Researcher: The target is a jacalin-type lectin domain-containing protein from Chenopodium quinoa, possibly just one domain of it.

Target sequence: MQAIEKHGSFGSNSPPNWNVILEERARIKEIIIHYGFIVDSIGFLLEDSNGRTTAKLFGGRGGACSKITLKPDEYITRISGRCGIYAHSYDHVIASLRIHTNLCEGGYGPYGLEKDVRHSCSFSTPDSGGDDGTIVKIYGRHDVNYLQSIGVCFNKVM

Starting minibinder: MTFDDLSPEEQERVRAVFQNNRSPRFQEALEKALSQLGMTEEEVIKLVYDLGGSDGNALLDYINAQ

Modelled complex:
């Protein structure tokens, strides 16, 4: 029996405007993050069952850019970070983000310097393992410049 | 908190961010600080961190006020 657990979204309370659905036969090949004082964007290079790839980017291209190339047997198990109100946009942002996988439990990152963020708070999703289920959806909100919220849906095997 | 208040590890993270910032506005501001004020890249990084705003506007404003 499987149950969907929704974690987040963290950050903005406004409705999500993006998502990535990780169907049974699709996987993430790369995660791309743009960041400076805060997280500008998160992107994904998705591969379907036929080997075709699609790239999606949610947010802006400012700041530094880091790429996480996932191994074939590597998948996201958890996200963690901080969110708050960015002084320069007066809106919610993800101030820092770590991406945890089954092969990098401590997480890649952090991405984002957490500079000039007020009312910040931490977030961390429960750890998901292969036996306990998988993350099947990553979602959130962005504007033209910044990532404003992020969350995950976990399909738990009960 | 200023750049000098950061741990060495945190300082290195800040350097990496600014050294890899490809924003046209930031690159313009950096070039002006180096050429017009004779600043080093390290001095620019410290200044931008302490001023706030990674898009280059604060740095440009600082340069114009000198």
């Amino acid at each position: 029996m499987q149950a969907i657990e929704k974690h987040g979204s963290f950050g903005s309370n406004s409705p999500p405007n993006w998502n990535v659905i990780l169907e049974e036969r699709a996987r993430i090949k790369e995660i791309i993050i743009h960041y400076g004082f805060i997280v500008d964007s998160i992107g994904f290079l998705l591969e379907d069952s036929n080997g075709r790839t699609t790239a999606k980017l949610f947010g802006g291209r400012g700041g530094a850019c880091s790429k996480i190339t996932l191994k074939p047997d590597e998948y996201i198990t958890r996200i963690s970070g901080r969110c708050g109100i960015y002084a320069h946009s007066y809106d919610h942002v993800i101030a820092s983000l770590r991406i945890h996988t089954n092969l990098c439990e401590g997480g890649y990152g952090p991405y984002g310097l957490e500079k000039d963020v007020r009312h910040s708070c931490s977030f961390s999703t429960p750890d998901s393992g292969g036996d306990d289920g998988t993350i099947v959806k990553i979602y959130g909100r962005h504007d033209v410049n910044y990532l404003q919220s992020i969350g995950v849906c976990f399909n738990k095997v009960m | 908190m200023t750049f000098d208040d950061l741990s060495p590890e945190e300082q290195e993270r800040v350097r990496a961010v600014f050294q890899n910032n490809r924003s046209p506005r930031f690159q313009e501001a950096l070039e002006k600080a180096l050429s017009q004020l004779g600043m080093t890249e390290e001095e620019v990084i410290k200044l931008v961190y302490d001023l706030g705003g990674s898009d280059g506007n604060a740095l440009l404003d600082y340069i114009n006020a000198q």

Modeller: Every structure and every effect on binding here is a computational prediction, not a measurement.

Researcher: Would F18R+Y49D hurt how this binder sticks to the target?

Modeller: Yes, it's predicted to hurt. In the template, our best design so far, Phe18 on helix 1 rests against target Phe37. Binder Tyr49 on helix 3 lies against target Lys115 and hydrogen-bonds to it through the backbone. Trading both rings for charges probably costs packing, but the mutant can't be placed reliably, so its contacts are unknown.

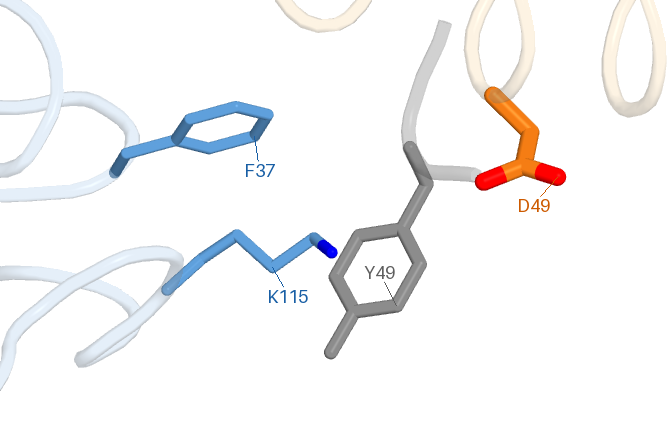
Y49D laid onto the template's pose near target Phe37 and Lys115, with the old side chain gray, the new one orange and target residues blue. In every panel, a dashed line is a polar contact in that particular model; only those that persist from model to model count as bonds in the text.

Researcher: How does Y49F+S54R fare against the template?

Modeller: It's predicted to fare worse, and its pose is uncertain. Binder position 49 keeps its ring but loses the hydroxyl. Binder Ser54, in a loop, sits against target Phe37, where a long, charged arginine may not fit. Either replacement could be responsible.

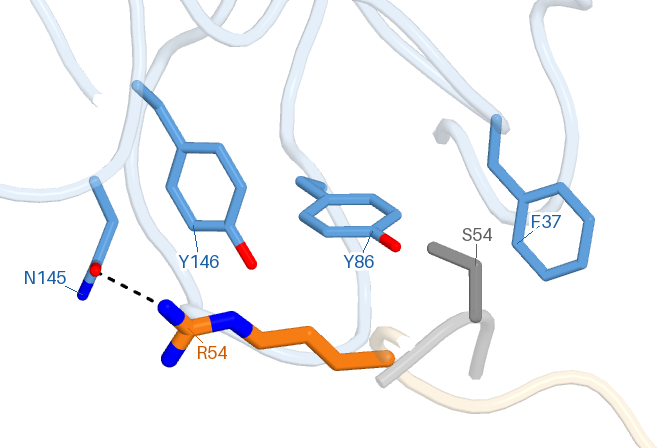
S54R near target Phe37, Tyr86, Asn145 and Tyr146.

Researcher: Is R13Q+V14E harmful or helpful?

Modeller: Very harmful, by the prediction. On the binder's first helix, Arg13 and Val14 both lean on target Leu113, and Arg13 hydrogen-bonds to the backbone of target Gly112. No dependable pose emerges, but a shorter side chain at 13 and a charge at 14 plausibly suit that leucine poorly.

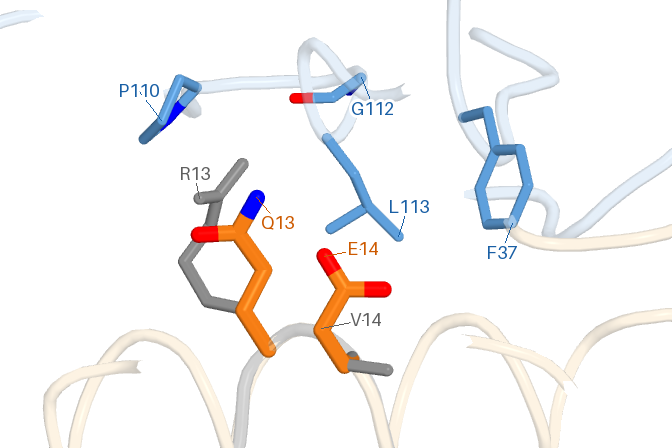
R13Q+V14E laid onto the template's pose near target Phe37, Pro110, Gly112 and Leu113.

Researcher: Does N20Y favour or disfavour binding?

Modeller: It's expected to disfavour it. Binder Asn20, at the end of helix 1, only grazes target Gly63 and Ala64. Tyrosine may be too bulky there, though the mutant's placement is too uncertain to tell.

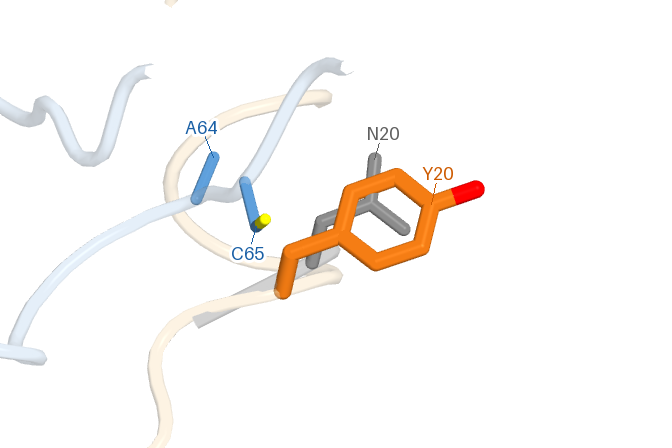
N20Y near target Ala64 and Cys65.

Researcher: Does binding survive Y49F+G52E intact?

Modeller: No, predicted binding weakens sharply, with no trustworthy pose. Besides the lost hydroxyl at 49, the binder's loop residue Gly52 becomes an acid. That glycine skims target Phe37, His88 and Asp116, so glutamate could crowd them or repel the aspartate. The two replacements can't be separated.

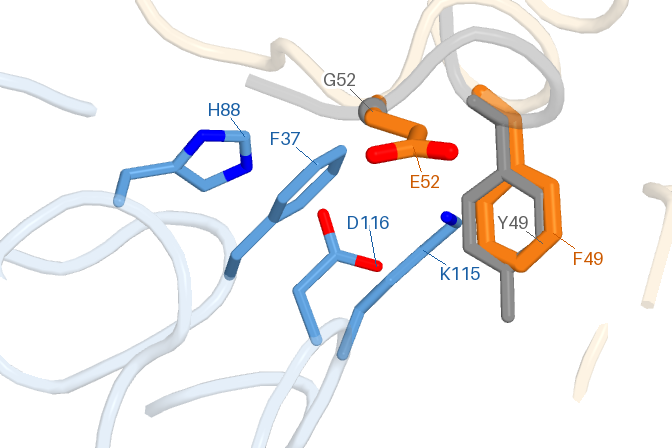
Y49F+G52E near target Phe37, His88, Lys115 and Asp116.

Researcher: Would R13K+F18N hurt binding?

Modeller: Yes, that's the prediction. Lysine keeps the charge of binder Arg13 but may not reproduce its hydrogen bond to target Gly112. Asparagine removes the ring that meets target Phe37. Both are only possible causes, since the binder's position is unresolved.

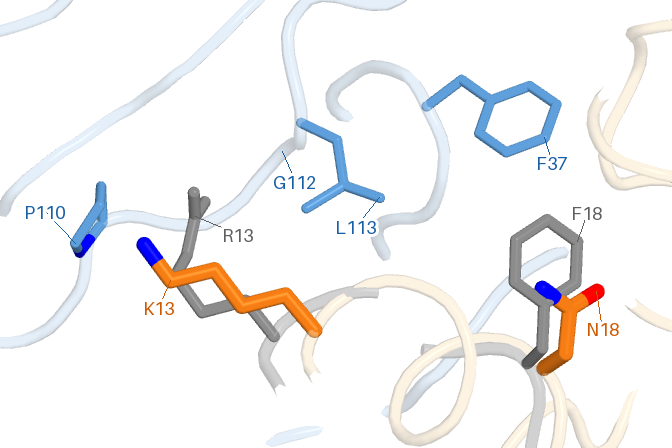
R13K+F18N near target Phe37, Pro110, Gly112 and Leu113.

Researcher: How does R22E+V48F compare with the template?

Modeller: It's predicted to fare far better, and it becomes the template. In the binder's loop after helix 1, Arg22 only brushes target Gly63, whereas Glu22 forms a backbone-to-backbone hydrogen bond with it. On helix 3, Val48 hardly reaches target Phe37, while Phe48 settles against it.

Binder Ser23 also gains a hydrogen bond to the backbone of target Gly63. Binder Ser54 now touches target Gly36 and hydrogen-bonds to the backbone of Phe37, while binder Phe18 loses its contact with that ring. A new aromatic partner and better-seated loops seem to explain the gain, but neither replacement can take the credit alone.

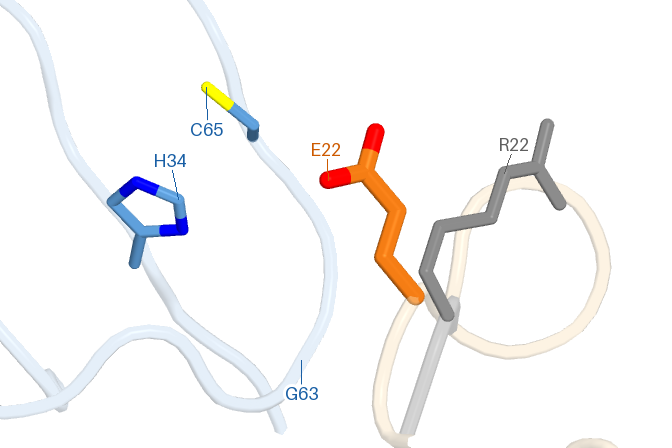
R22E near target His34, Gly63 and Cys65.

Researcher: Is N20E harmful or helpful?

Modeller: Harmful, according to the model. Binder Asn20 now rests on target Ala64, and glutamate does too, but binder Val14 loses touch with target Leu113. The longer, charged side chain may nudge helix 1 out of place.

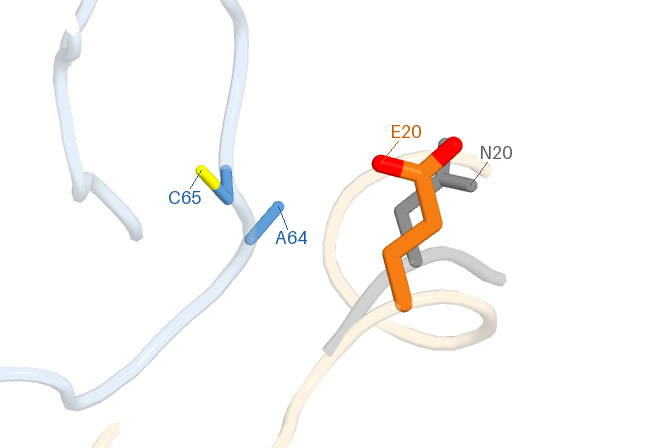
N20E near target Ala64 and Cys65.

Researcher: Does S23D+F48L favour or disfavour binding?

Modeller: It strongly disfavours predicted binding. Binder Asp23 gives up the serine's hydrogen bond to target Gly63 and merely brushes Gly62. Binder Leu48 scarcely reaches target Phe37. The Glu22 and Ser54 hydrogen bonds go too, as does Ser54's contact with target Gly36. Binder Phe18 returns to target Phe37 and binder Gly52 gains a backbone hydrogen bond to target His88, but these apparently don't compensate.

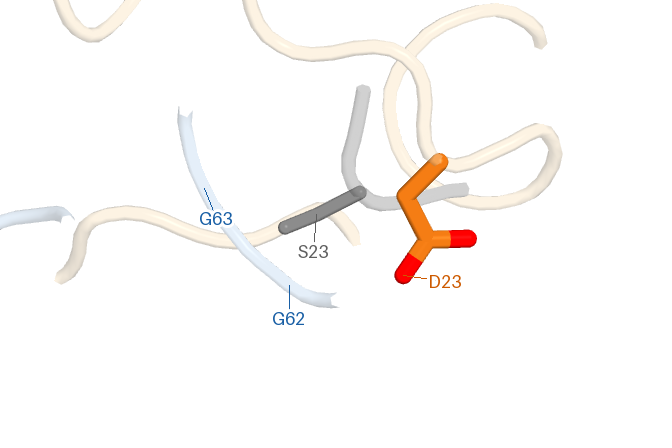
S23D near target Gly62 and Gly63.

Researcher: Does binding survive F18V intact?

Modeller: No, it's predicted to weaken, although neither Phe18 nor Val18 keeps a steady hold on the target. Binder Glu22 and Ser23 lose their hydrogen bonds to target Gly63, and binder Arg13 shifts from target Leu113 to Pro110. Binder Asp55 also ends up near the like-charged target Asp40. I infer that the large ring helps hold the binder in shape.

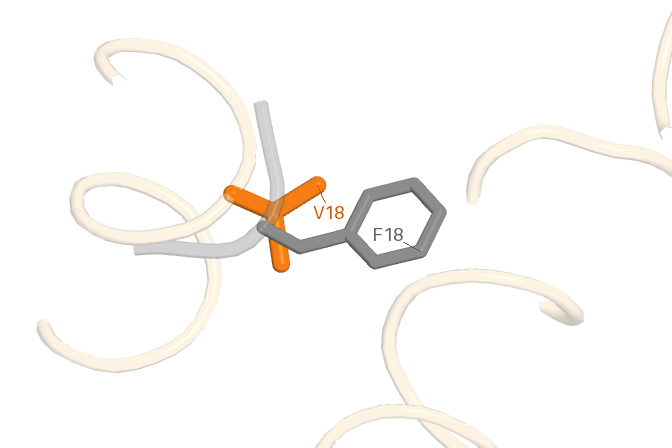
F18V, with no target residue close enough to draw.

Researcher: Would A16I hurt how the binder sticks?

Modeller: No, it's predicted to help, and this mutant becomes the template. Binder Ala16 on helix 1 has no lasting contact, while isoleucine just reaches target Tyr35. Extra nonpolar surface beside that ring may help, though so light a touch is only a partial explanation.

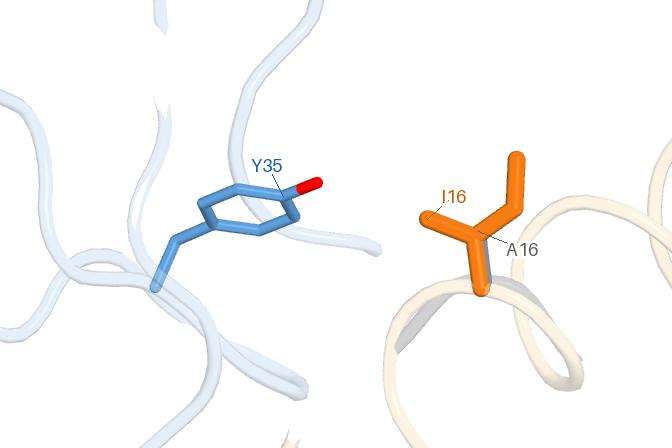
A16I near target Tyr35.

Researcher: How does E22I fare against the template?

Modeller: Far worse, in the prediction. Binder Ile22 keeps the backbone hydrogen bond to target Gly63, so the contacts don't explain the drop. A branched, nonpolar side chain may suit this loop less well than glutamate.

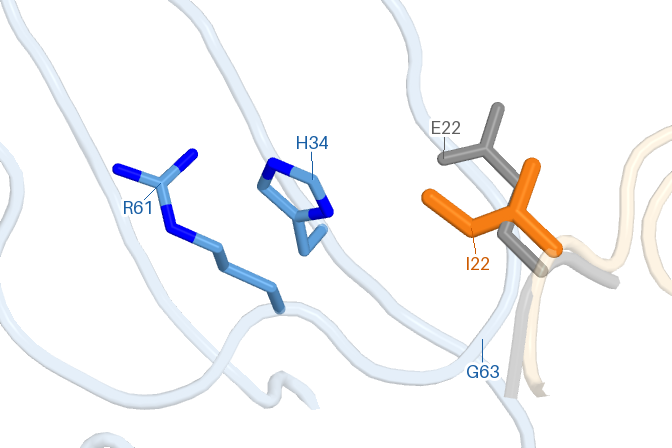
E22I near target His34, Arg61 and Gly63.

Researcher: Is Y49F+D55S harmful or helpful?

Modeller: It's predicted to be very harmful, and no reliable pose remains. In the template, binder Tyr49 lies against both target Phe37 and Lys115, while the binder's loop residue Asp55 lightly touches target Tyr146. The mutant loses a hydroxyl and a charge. Each mutant with Y49F has fared worse, which casts suspicion on losing the hydroxyl, but each also carries a second replacement.

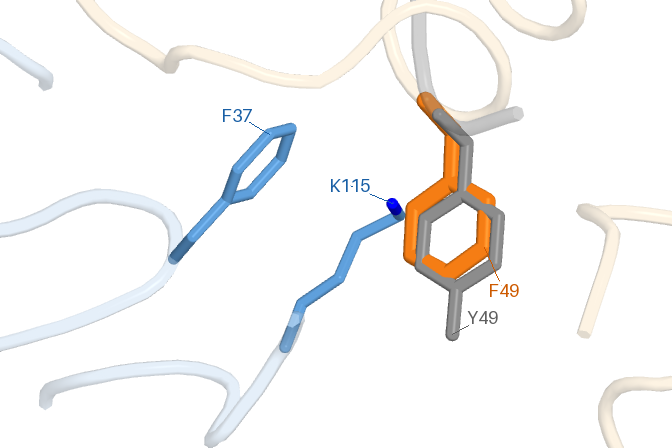
Y49F near target Phe37 and Lys115.

Researcher: Does L51F favour or disfavour binding?

Modeller: It's expected to disfavour it strongly. Binder Leu51, at the end of helix 3, grazes target His88, and phenylalanine makes no steady contact at all. Binder Tyr49 comes away from target Phe37, and binder Gly53 loses its backbone hydrogen bond to target His88. The larger ring probably disturbs the helix end and the following loop.

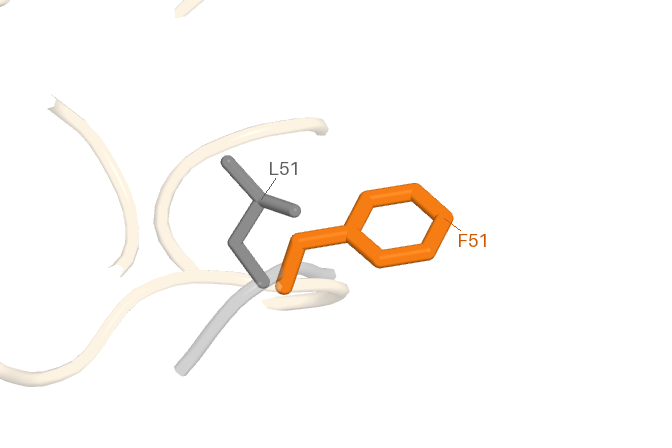
L51F, with no target residue close enough to draw.

Researcher: Does binding survive E22V intact?

Modeller: No, the model has it weakening greatly. The backbone hydrogen bond to target Gly63 persists, while binder Arg13 slips off target Leu113. Valine, like isoleucine, is nonpolar and branches close to the backbone. Together they suggest that glutamate's charge or shape matters beyond that hydrogen bond.

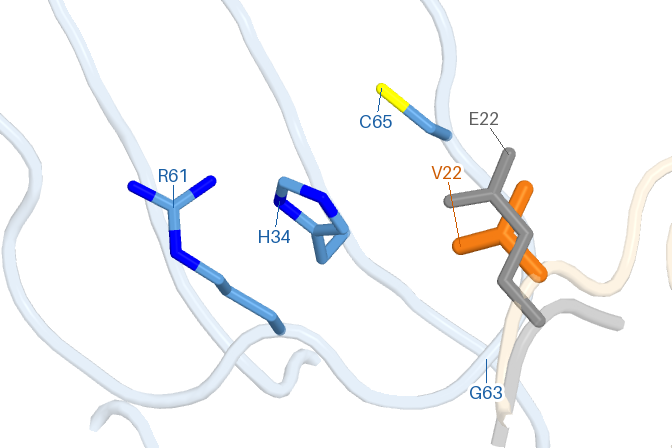
E22V near target His34, Arg61, Gly63 and Cys65.

Researcher: Would R13M hurt binding?

Modeller: Yes, it's predicted to hurt badly. Methionine lies against target Leu113 as arginine does, but neighbouring binder Val14 loses its contact there. Nonpolar packing alone seems insufficient at 13. The mutants carrying glutamine or lysine also fare worse, so arginine's particular reach and head group may matter.

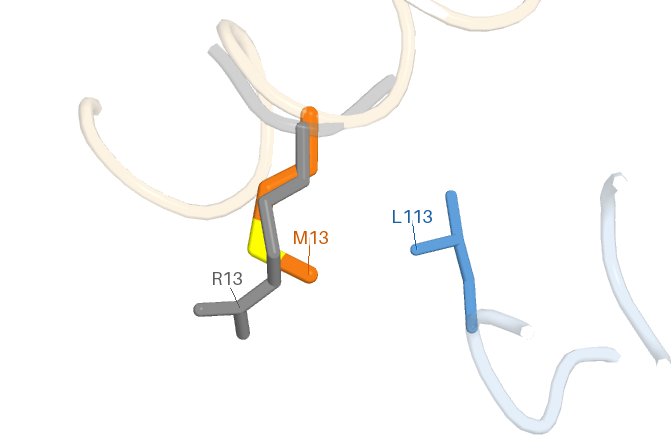
R13M near target Leu113.

Researcher: How does G52W compare with the template?

Modeller: It's predicted to fare far worse. Binder Gly52 only skims target Phe37, His88, Lys115 and Asp116, whereas tryptophan presses against Ala87, His88 and Asp116. Binder Arg13 also picks up target Pro110. However, binder Ser23 and Ser54 lose their hydrogen bonds to the target's backbone, and binder Tyr49 leaves target Phe37. The bulky ring seems to make its own contacts by displacing more useful ones.

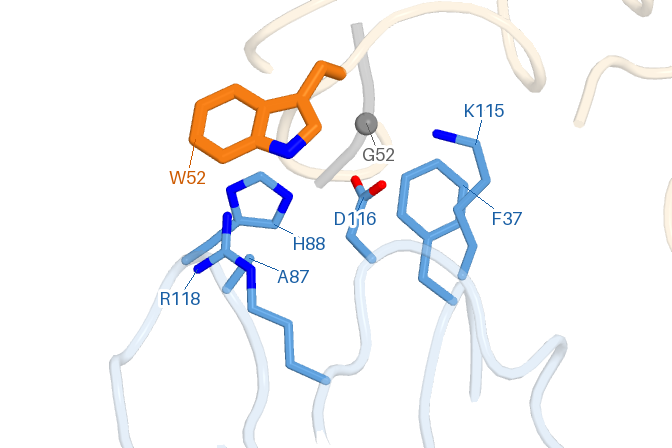
G52W near target Phe37, Ala87, His88, Lys115, Asp116 and Arg118.

Researcher: Is S23E+F48L harmful or helpful?

Modeller: Very harmful, going by the prediction. Binder Glu23 loses the serine's hydrogen bond to target Gly63 and finds no stable partner, while Leu48 again hardly reaches target Phe37. The binder's backbone hydrogen bonds from Glu22 to target Gly63 and from Gly53 to target His88 disappear, along with Tyr49's contact with target Phe37. Both mutants with an acid at 23 also carry F48L, so the blame can't be divided.

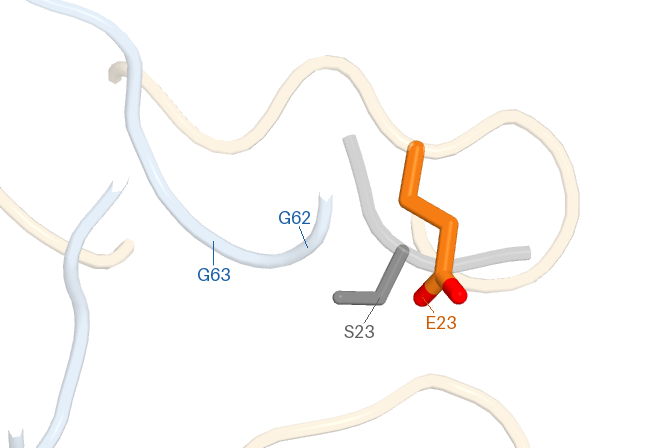
S23E near target Gly62 and Gly63.

Researcher: Which design is best overall?

Modeller: The one carrying A16I+R22E+V48F. It's predicted to be far better than the start, with a confidently modelled interface.

Final sequence: MTFDDLSPEEQERVRIVFQNNESPRFQEALEKALSQLGMTEEEVIKLFYDLGGSDGNALLDYINAQ

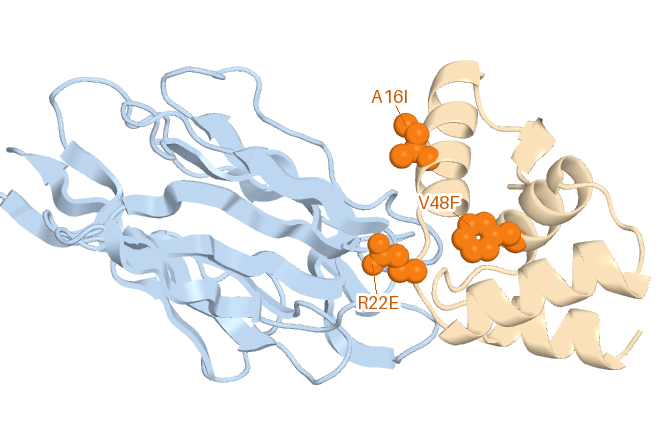
The final complex, with the target pale blue, the binder pale orange and the side chains that differ from the start as orange spheres.

Researcher: What does this target want from a binder?

Modeller: The predictions favour aromatic and small polar side chains around target Phe37. Binder Phe48 and Tyr49 lie against its ring, and Ser54 hydrogen-bonds to its backbone. Tyr49 also holds target Lys115, and binder Gly53 makes a backbone hydrogen bond to target His88.

On helix 1, they favour arginine at 13 and compact nonpolar residues at 14 and 17, all against target Leu113. Binder Val17 also meets target Tyr35 and Gly36, and isoleucine is preferred to alanine at 16. Further along, binder Asn20 and Asn21 rest on target Ala64 and Gly63, while Glu22 and Ser23 hydrogen-bond to the backbone of Gly63.

They also favour keeping binder Phe18, Leu51 and Gly52, which touch the target little but seem to keep other contacts in place. They argue against extra bulk at 20, 51 or 52, branched nonpolar residues at 22, and an acid at 23 paired with leucine at 48.